Designing an antibody against an archaeal ubiquitin-like domain

How can antibody loops grip a surface that combines an exposed strand, a helix and a charged loop? The strand offers backbone hydrogen bonds, nearby nonpolar side chains offer packing, and acidic and basic groups need either water or a suitable partner. The target is an archaeal ubiquitin-like domain-containing protein. All structures and effects on binding here are computed, not measured.

Target sequence: METDIEVVNARDGTSLRVDMSDDCTVDSVRKIVEEYWGERAGTYLLRNGTDIISDDTPLVGGETYYVVPMPSVSR

Starting antibody Fv: VH: EVKLEESGGGLVQPGGSMKLSCATSGFTDDDYAMDWVRQSPEKGLEWVAEIEKEEYFYATYYAESVKGRFTISRDDSKRRVYLQMNTLRAEDTGIYYCTGPDQEPGPPAYWGQGTLVTVSA VL: DVVMTQTPLSLPVSLGNQASISCRSSQSLPRRVQILNRHWYLQKPGQSPKLLIYKIDKRSSGVPDRFSGSGSGTDFTLKISRVEAEDLGVYFCSQGMKDPPTFGSGTKLEIK

Predicted structure:
């Protein structure tokens, strides 16, 4: 049973392994994304498979979460 | 089966120009960025340039050491990637490899045999 | 930017013995985070580099299972359980995917 998650930058495939030994929330992942990739909340979506991850979603060990650029606000 | 074959290297004087070509086959043509990486005794393996796939509008990226002097391009209909090298310097001497990933996105997995570029008076 | 430091620079080994090569990245890590974009290449004399291991521990297609990778923190290691003559050459660690890759200086694996 894995206690880590994988966080993947969907553009370039850069992958992080994040230790969930402390209670890890989506907010914790967003801070890591900002610290490592410089991407602010609101500029991307988090996805697991086809599911968009909300800030209240519990993270699951062994799962992979994708950082996906926000769908265009363009016309 | 992915195959990459570089050509166009040779001897050139400082300040000169040279165009490298990479024949590509076996890739699906809408999924891969392509890169040039060079190797020299003094600097080892050094990334040079990348050109994105059509989905990313063939965006190009360059190492700071070659920016403004080198231009990467591709012609998907001819299955070729090119590197135009202008204002060549002695430190540009090396073996130039064309590279591509096994899975997109991924690290350089497929490498050609390389073509030698020698910049010498 | 990221410096990849390989050790040892030269590794003489007897055929059939184990070899171990280490690489350390200079990149600082956020707490509880490991960066998985770390890879190993082999370059045999007169040949281009060949990808062996990607994402720390995944073998590239066609790579024998005597090659294995592992990592902890900023360090990652390539092990060859039983060295064969075909394994000789220079091993490079690297980091990066589509971002510009950076490469270590190389470790020459040679017969003692």
């Amino acid at each position: 049973m894995e206690t880590d998650i994988e966080v993947v930058n969907a553009r370039d495939g850069t992958s992080l392994r994040v230790d969930m030994s402390d209670d890890c929330t989506v907010d914790s992942v967003r801070k890591i994304v900002e610290e490592y990739w410089g991407e602010r909340a609101g500029t991307y979506l988090l996805r697991n498979g086809t599911d968009i991850i909300s800030d209240d979603t519990p993270l699951v060990g062994g799962e992979t979460y994708y950082v996906v650029p926000m769908p265009s606000v363009s016309r | 089966e992915v195959k990459l074959e570089e050509s166009g290297g040779g001897l050139v004087q400082p300040g000169g120009s040279m165009k490298l070509s990479c024949a590509t086959s076996g890739f699906t043509d809408d999924d891969y960025a392509m890169d040039w990486v060079r190797q020299s005794p003094e600097k080892g393996l050094e990334w040079v340039a990348e050109i994105e796939k059509e989905e990313y509008f063939y965006a190009t990226y360059y190492a700071e050491s070659v920016k403004g002097r080198f231009t990467i391009s591709r012609d998907d209909s001819k299955r070729r990637v090119y590197l135009q090298m202008n204002t060549l310097r002695a430190e540009d001497t090396g073996i130039y490899y064309c590279t591509g990933p096994d899975q997109e996105p991924g690290p350089p997995a497929y490498w050609g045999q390389g073509t030698l570029v020698t910049v010498s008076a | 930017d990221v410096v990849m430091t390989q050790t040892p620079l030269s590794l003489p080994v007897s055929l059939g013995n184990q070899a171990s090569i280490s690489c350390r990245s200079s990149q600082s890590l956020p707490r509880r985070v490991q960066i998985l974009n770390r890879h190993w290449y082999l370059q045999k004399p007169g040949q281009s580099p060949k990808l062996l291991i990607y994402k720390i521990d995944k073998r590239s297609s066609g790579v024998p299972d005597r090659f294995s990778g592992s990592g902890s923190g900023t360090d990652f290691t390539l092990k060859i359980s039983r060295v064969e003559a075909e394994d000789l050459g220079v091993y490079f660690c690297s980091q990066g995917m589509k971002d510009p890759p950076t490469f270590g200086s190389g470790t020459k694996l040679e017969i003692k």

HC and LC denote the antibody's heavy and light chains, each numbered sequentially. Initially, LC CDR-L1 runs along target S15 to D19 and reaches the helix at I32, E35 and Y36, while HC P105 rests on target D12 and G13. Each candidate is built from the best design so far and compared with it.

Candidate 1. What is the effect of HC Q103R + LC R32N + LC P101I, in CDR-H3, CDR-L1 and CDR-L3 respectively?

Result: Predicted binding is improved, and all three mutations are kept. LC N32 preserves the arginine's packing and backbone pairing with target D19 and adds a hydrogen bond to that residue's backbone. A short amide may suit this strand edge. The other two positions make no steady contact before or after, but the gain cannot be assigned to any one mutation.

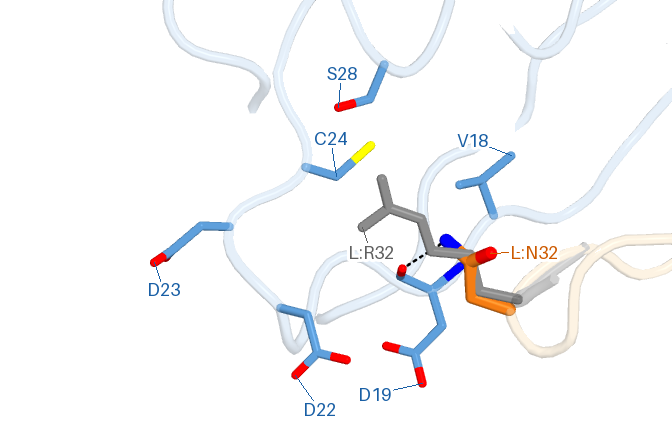
LC R32N near target V18 and D19, with the old side chain gray, the new one orange and target residues blue. Throughout, dashed lines are the polar contacts of just the one model drawn; a bond that most other predictions lack is treated as absent in the text.

Candidate 2. How does LC N37D, in CDR-L1, fare?

Result: It is expected to help and is carried forward. Aspartate packs against target T14 just as asparagine did. Elsewhere, HC P105 gains packing on target D12, and LC M97 on target T14. The nearly identical shape with an added charge may settle the neighboring loops, though the local contact does not explain the gain.

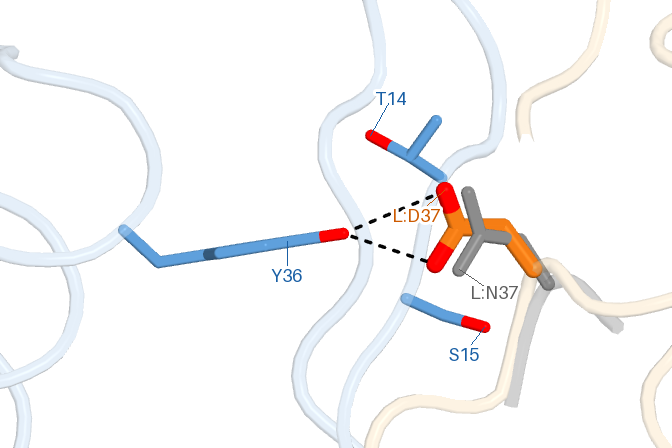
LC N37D with target T14, S15 and Y36.

Candidate 3. What happens with LC K98Q, in CDR-L3?

Result: Predicted binding is reduced, so lysine stays. Neither residue touches the target steadily, yet the pose shifts. HC P105 leaves target G13 and LC V33 leaves target L16, while new packing forms on target R11, L16 and Y36. The cost of removing this charge appears to be indirect.

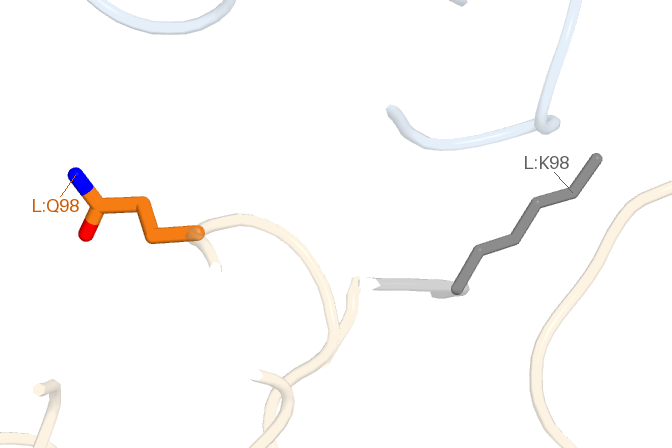
LC K98Q, with the old binder laid onto the new pose and no target residue close enough to draw.

Candidate 4. What follows from LC N32K + LC V33P + LC L36N, all in CDR-L1?

Result: Predicted binding is sharply reduced, and the set is discarded. Previously, LC N32 bonded to target D19, LC V33 packed on target L16 and I32, and LC L36 lay across target E6 and S15 to R17. The variant cannot be placed reliably, so its contacts are unknown. Proline lacks a backbone NH and asparagine is smaller and more polar than leucine, so either could plausibly disrupt a loop lying along a strand.

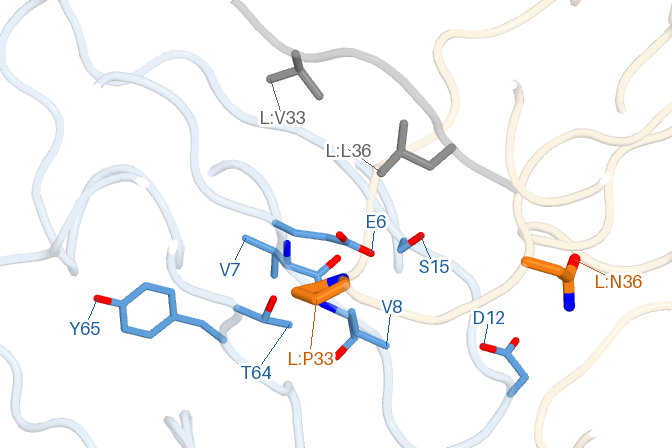
LC L36N and LC V33P laid onto the earlier design's pose, with target residues including E6, V8 and S15.

Candidate 5. What about LC L29P + LC P30R in CDR-L1, together with LC D99Y in CDR-L3?

Result: The combination improves predicted binding and becomes the best design so far. Where proline only grazed target E35, LC R30 forms a salt bridge with it, packs on target I32 and E35, and hydrogen-bonds through its backbone to target Y36. LC P29 keeps leucine's contact with Y36 but not with E35. LC Y99 brushes target R11, where aspartate had no steady contact.

Target R11 also gains a salt bridge from HC E52 and packing from HC Y56 and P105, although HC P105 leaves target G13 and the extra bond from LC N32 disappears. A long cation suits the acidic helix, but the benefit could equally come from engaging R11.

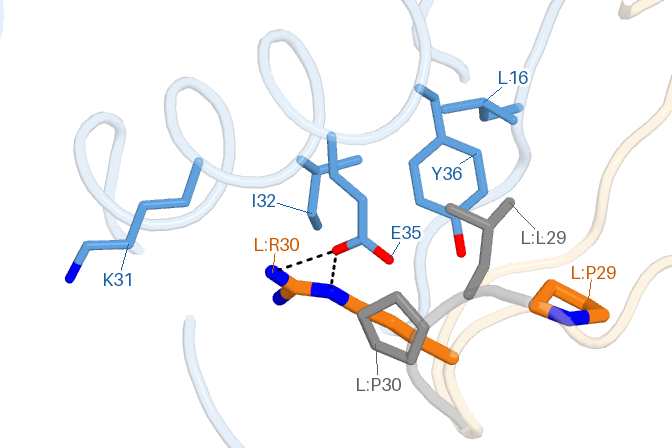
LC P30R and LC L29P with target I32, E35 and Y36.

Candidate 6. How do HC Y56D + HC F57I in CDR-H2, with LC Y99N in CDR-L3, compare?

Result: They are expected to hurt and are dropped. The aromatic residues had packed on target R11 (HC Y56), packed on target V73 (HC F57) and lightly touched R11 (LC Y99). None of their replacements makes steady contact. HC E52 and P105 also release R11, and HC G106 loses its backbone bond to target D12. New contacts, including a salt bridge from LC K55 to target E6, apparently do not compensate. Aromatic rings may help hold the arginine in place.

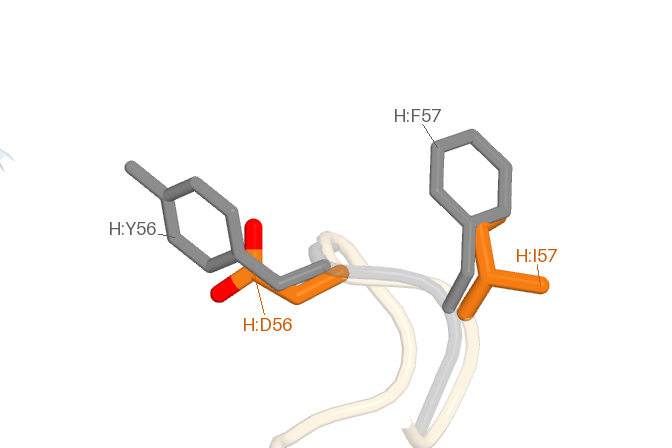
HC Y56D and HC F57I, with the old binder laid onto the new pose and no target residue close enough to draw.

Candidate 7. What does the charge reversal HC E50R, in CDR-H2, do?

Result: Predicted binding is essentially unchanged, and glutamate remains. It makes only a glancing contact with target R11, and arginine makes no steady one. In this design there seems to be little to lose.

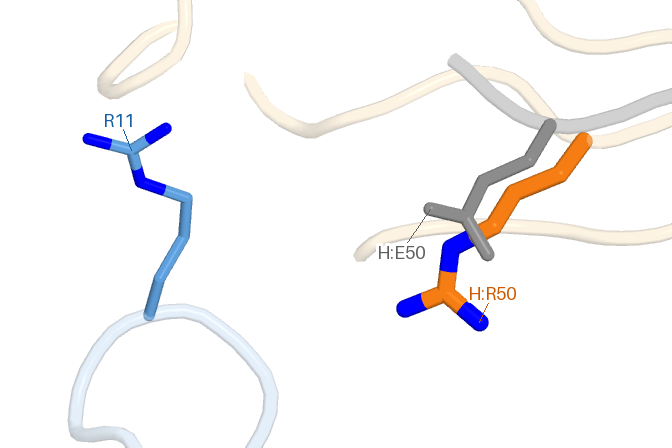
HC E50R with target R11.

Candidate 8. What is the outcome of LC K55Y, in CDR-L2?

Result: Predicted binding is greatly reduced, so the mutation is rejected. Lysine hydrogen-bonds to the backbone of target G13 and both bonds to and packs on target S15. Tyrosine retains only the G13 bond. HC E52, P105 and G106 lose their hold on target R11 and D12, while HC P105 returns to target G13 and LC N32 regains its extra bond. A flexible amine probably fits this polar spot in a way that a rigid ring cannot.

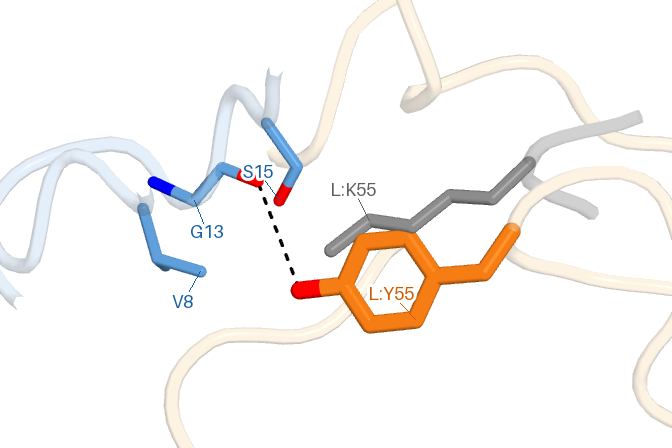
LC K55Y with target V8, G13 and S15.

Candidate 9. How does LC Q34E, in CDR-L1, perform?

Result: There is no clear change in predicted binding, and glutamine stays. The side-chain hydrogen bond to target R17 becomes a salt bridge, and the backbone pairing persists. The added attraction may be offset by the cost of stripping water from the charges.

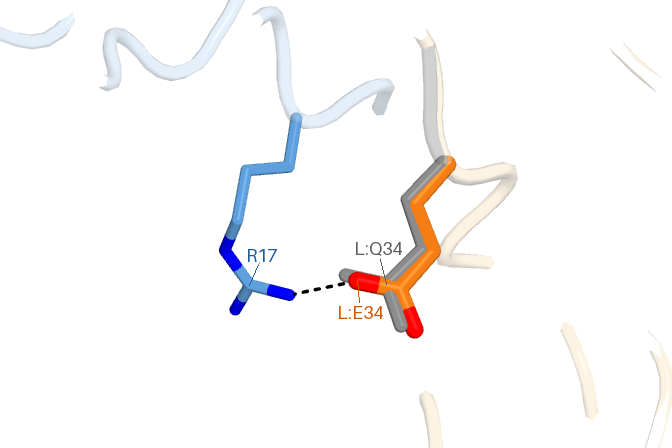
LC Q34E with target R17.

Candidate 10. What comes of HC E55S in CDR-H2, with LC R30L + LC L36K in CDR-L1?

Result: This set is expected to hurt badly and is not kept. LC L30 merely brushes target I32 and Y36, forfeiting arginine's salt bridge and hydrogen bond at the helix. LC K36 packs only on target R17, a like charge, losing leucine's broad contact and its backbone bond to target S15. Neighbors loosen on target R11, R17 and Y36. HC position 55 has no steady contact either way, so the LC mutations are the likelier causes, though their shares are unknown.

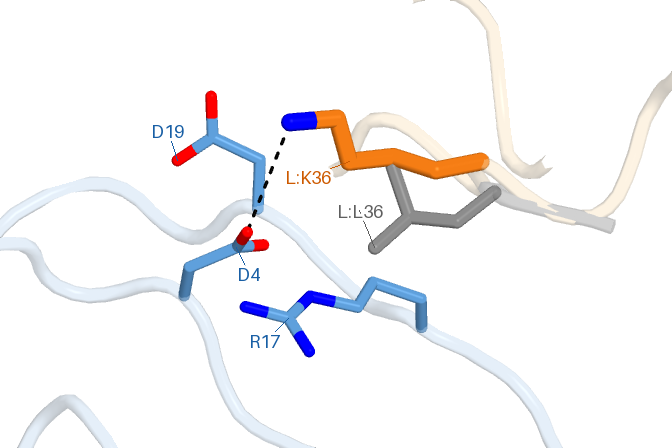
LC L36K with target D4, R17 and D19, the old binder laid onto the new pose.

Candidate 11. What is the effect of LC M97L, in CDR-L3?

Result: Predicted binding stays about level, and the mutation is set aside. Methionine packs on target T14, L16, Y36 and W37, whereas leucine reaches only T14 and W37. HC Y56 gains contact with target P71. Methionine's wider packing seems dispensable.

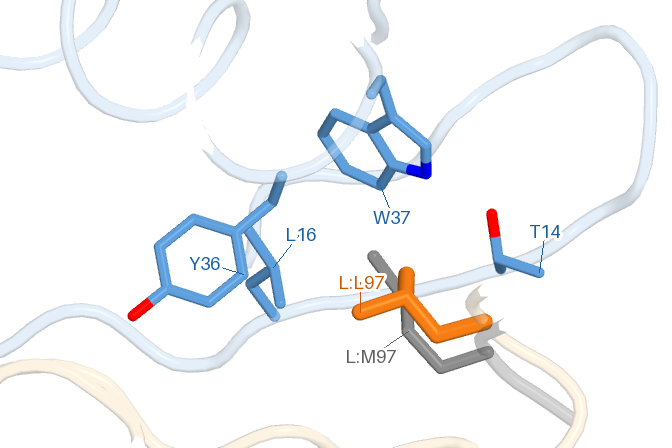
LC M97L with target T14, L16, Y36 and W37.

Candidate 12. And LC M97Q, at the same position?

Result: Predicted binding is improved, and glutamine is adopted. It gives up methionine's packing on target T14, L16 and W37, stays against target Y36, and hydrogen-bonds to that residue's backbone. LC P29 loses its contact with Y36. Since leucine brought no gain, the likely advantage is an amide that reaches as far as methionine and can satisfy a backbone group near the helix end.

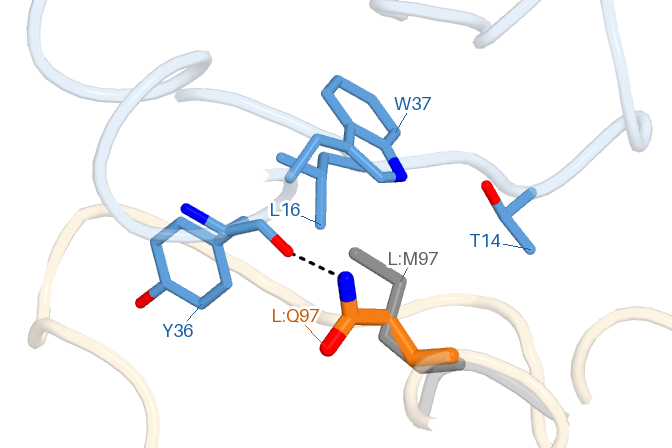
LC M97Q with target T14, L16, Y36 and W37.

Candidate 13. What happens with HC E55I, in CDR-H2?

Result: It leaves predicted binding about the same and is not retained. Glutamate hardly reaches target P71, and isoleucine makes no steady contact, suggesting a peripheral position.

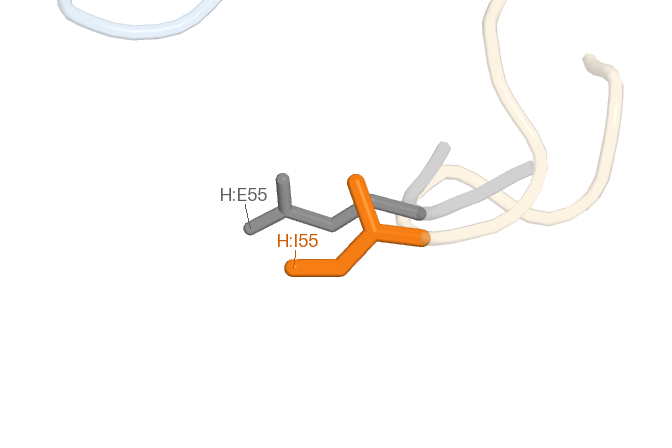
HC E55I, with no target residue close enough to draw.

Candidate 14. How does HC F57I, in CDR-H2, fare alone?

Result: Predicted binding is effectively unchanged, so phenylalanine stays. Its packing on target P71 fades to a light touch with isoleucine. This points to the tyrosine mutations as the likelier problem in candidate 6, although the surrounding design has since changed.

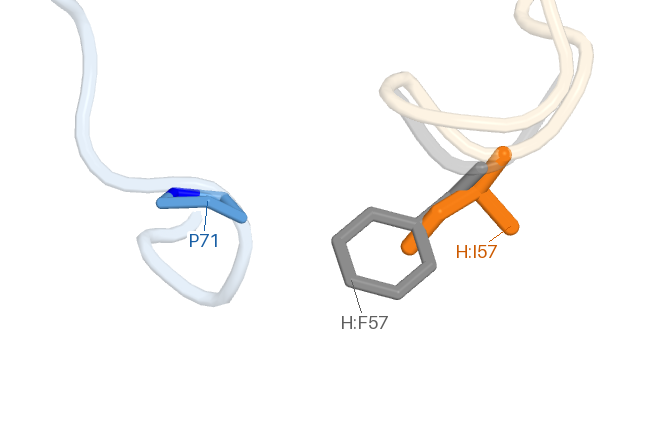
HC F57I with target P71.

Candidate 15. What does LC G96N, in CDR-L3, do?

Result: It is expected neither to help nor to hurt, and glycine remains. Both residues just skim target T14, so the amide seems to find room but no partner.

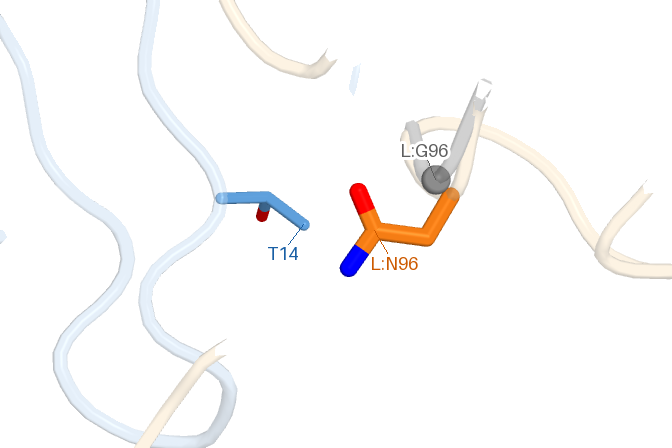
LC G96N with target T14.

The best design overall is candidate 12, with a confidently modelled interface and predicted binding far better than the start. It carries HC Q103R and LC L29P + P30R + R32N + N37D + M97Q + D99Y + P101I.

Final sequence: VH: EVKLEESGGGLVQPGGSMKLSCATSGFTDDDYAMDWVRQSPEKGLEWVAEIEKEEYFYATYYAESVKGRFTISRDDSKRRVYLQMNTLRAEDTGIYYCTGPDREPGPPAYWGQGTLVTVSA VL: DVVMTQTPLSLPVSLGNQASISCRSSQSPRRNVQILDRHWYLQKPGQSPKLLIYKIDKRSSGVPDRFSGSGSGTDFTLKISRVEAEDLGVYFCSQGQKYPITFGSGTKLEIK

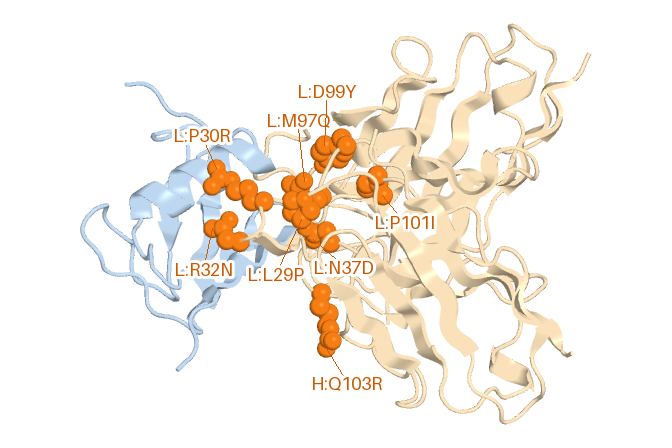
The final complex, with the target pale blue, the binder pale orange and side chains that differ from the start as orange spheres.

What does this target want from a binder? Along target S15 to D19, the predictions favor backbone pairing from LC positions 32, 34 and 36, with nonpolar LC V33, I35 and L36 covering target L16 and its neighbors. Beside that strand, they favor aspartate at LC 37 and lysine at LC 55. At the helix, they favor a long cation at LC 30 for target E35 and a long amide at LC 97 for the backbone of target Y36.

Target R11 is held in the final model by acidic HC E50 and E52 and by packing from HC Y56 and P105, while HC G106 pairs with the backbone of target D12. HC 55, HC 57 and LC 96 tolerate the mutations tried, as does LC 34. The predictions disfavor tyrosine at LC 55, glutamine at LC 98, and combinations that remove the aromatic rings near target R11 or replace LC L36 with a polar or charged residue.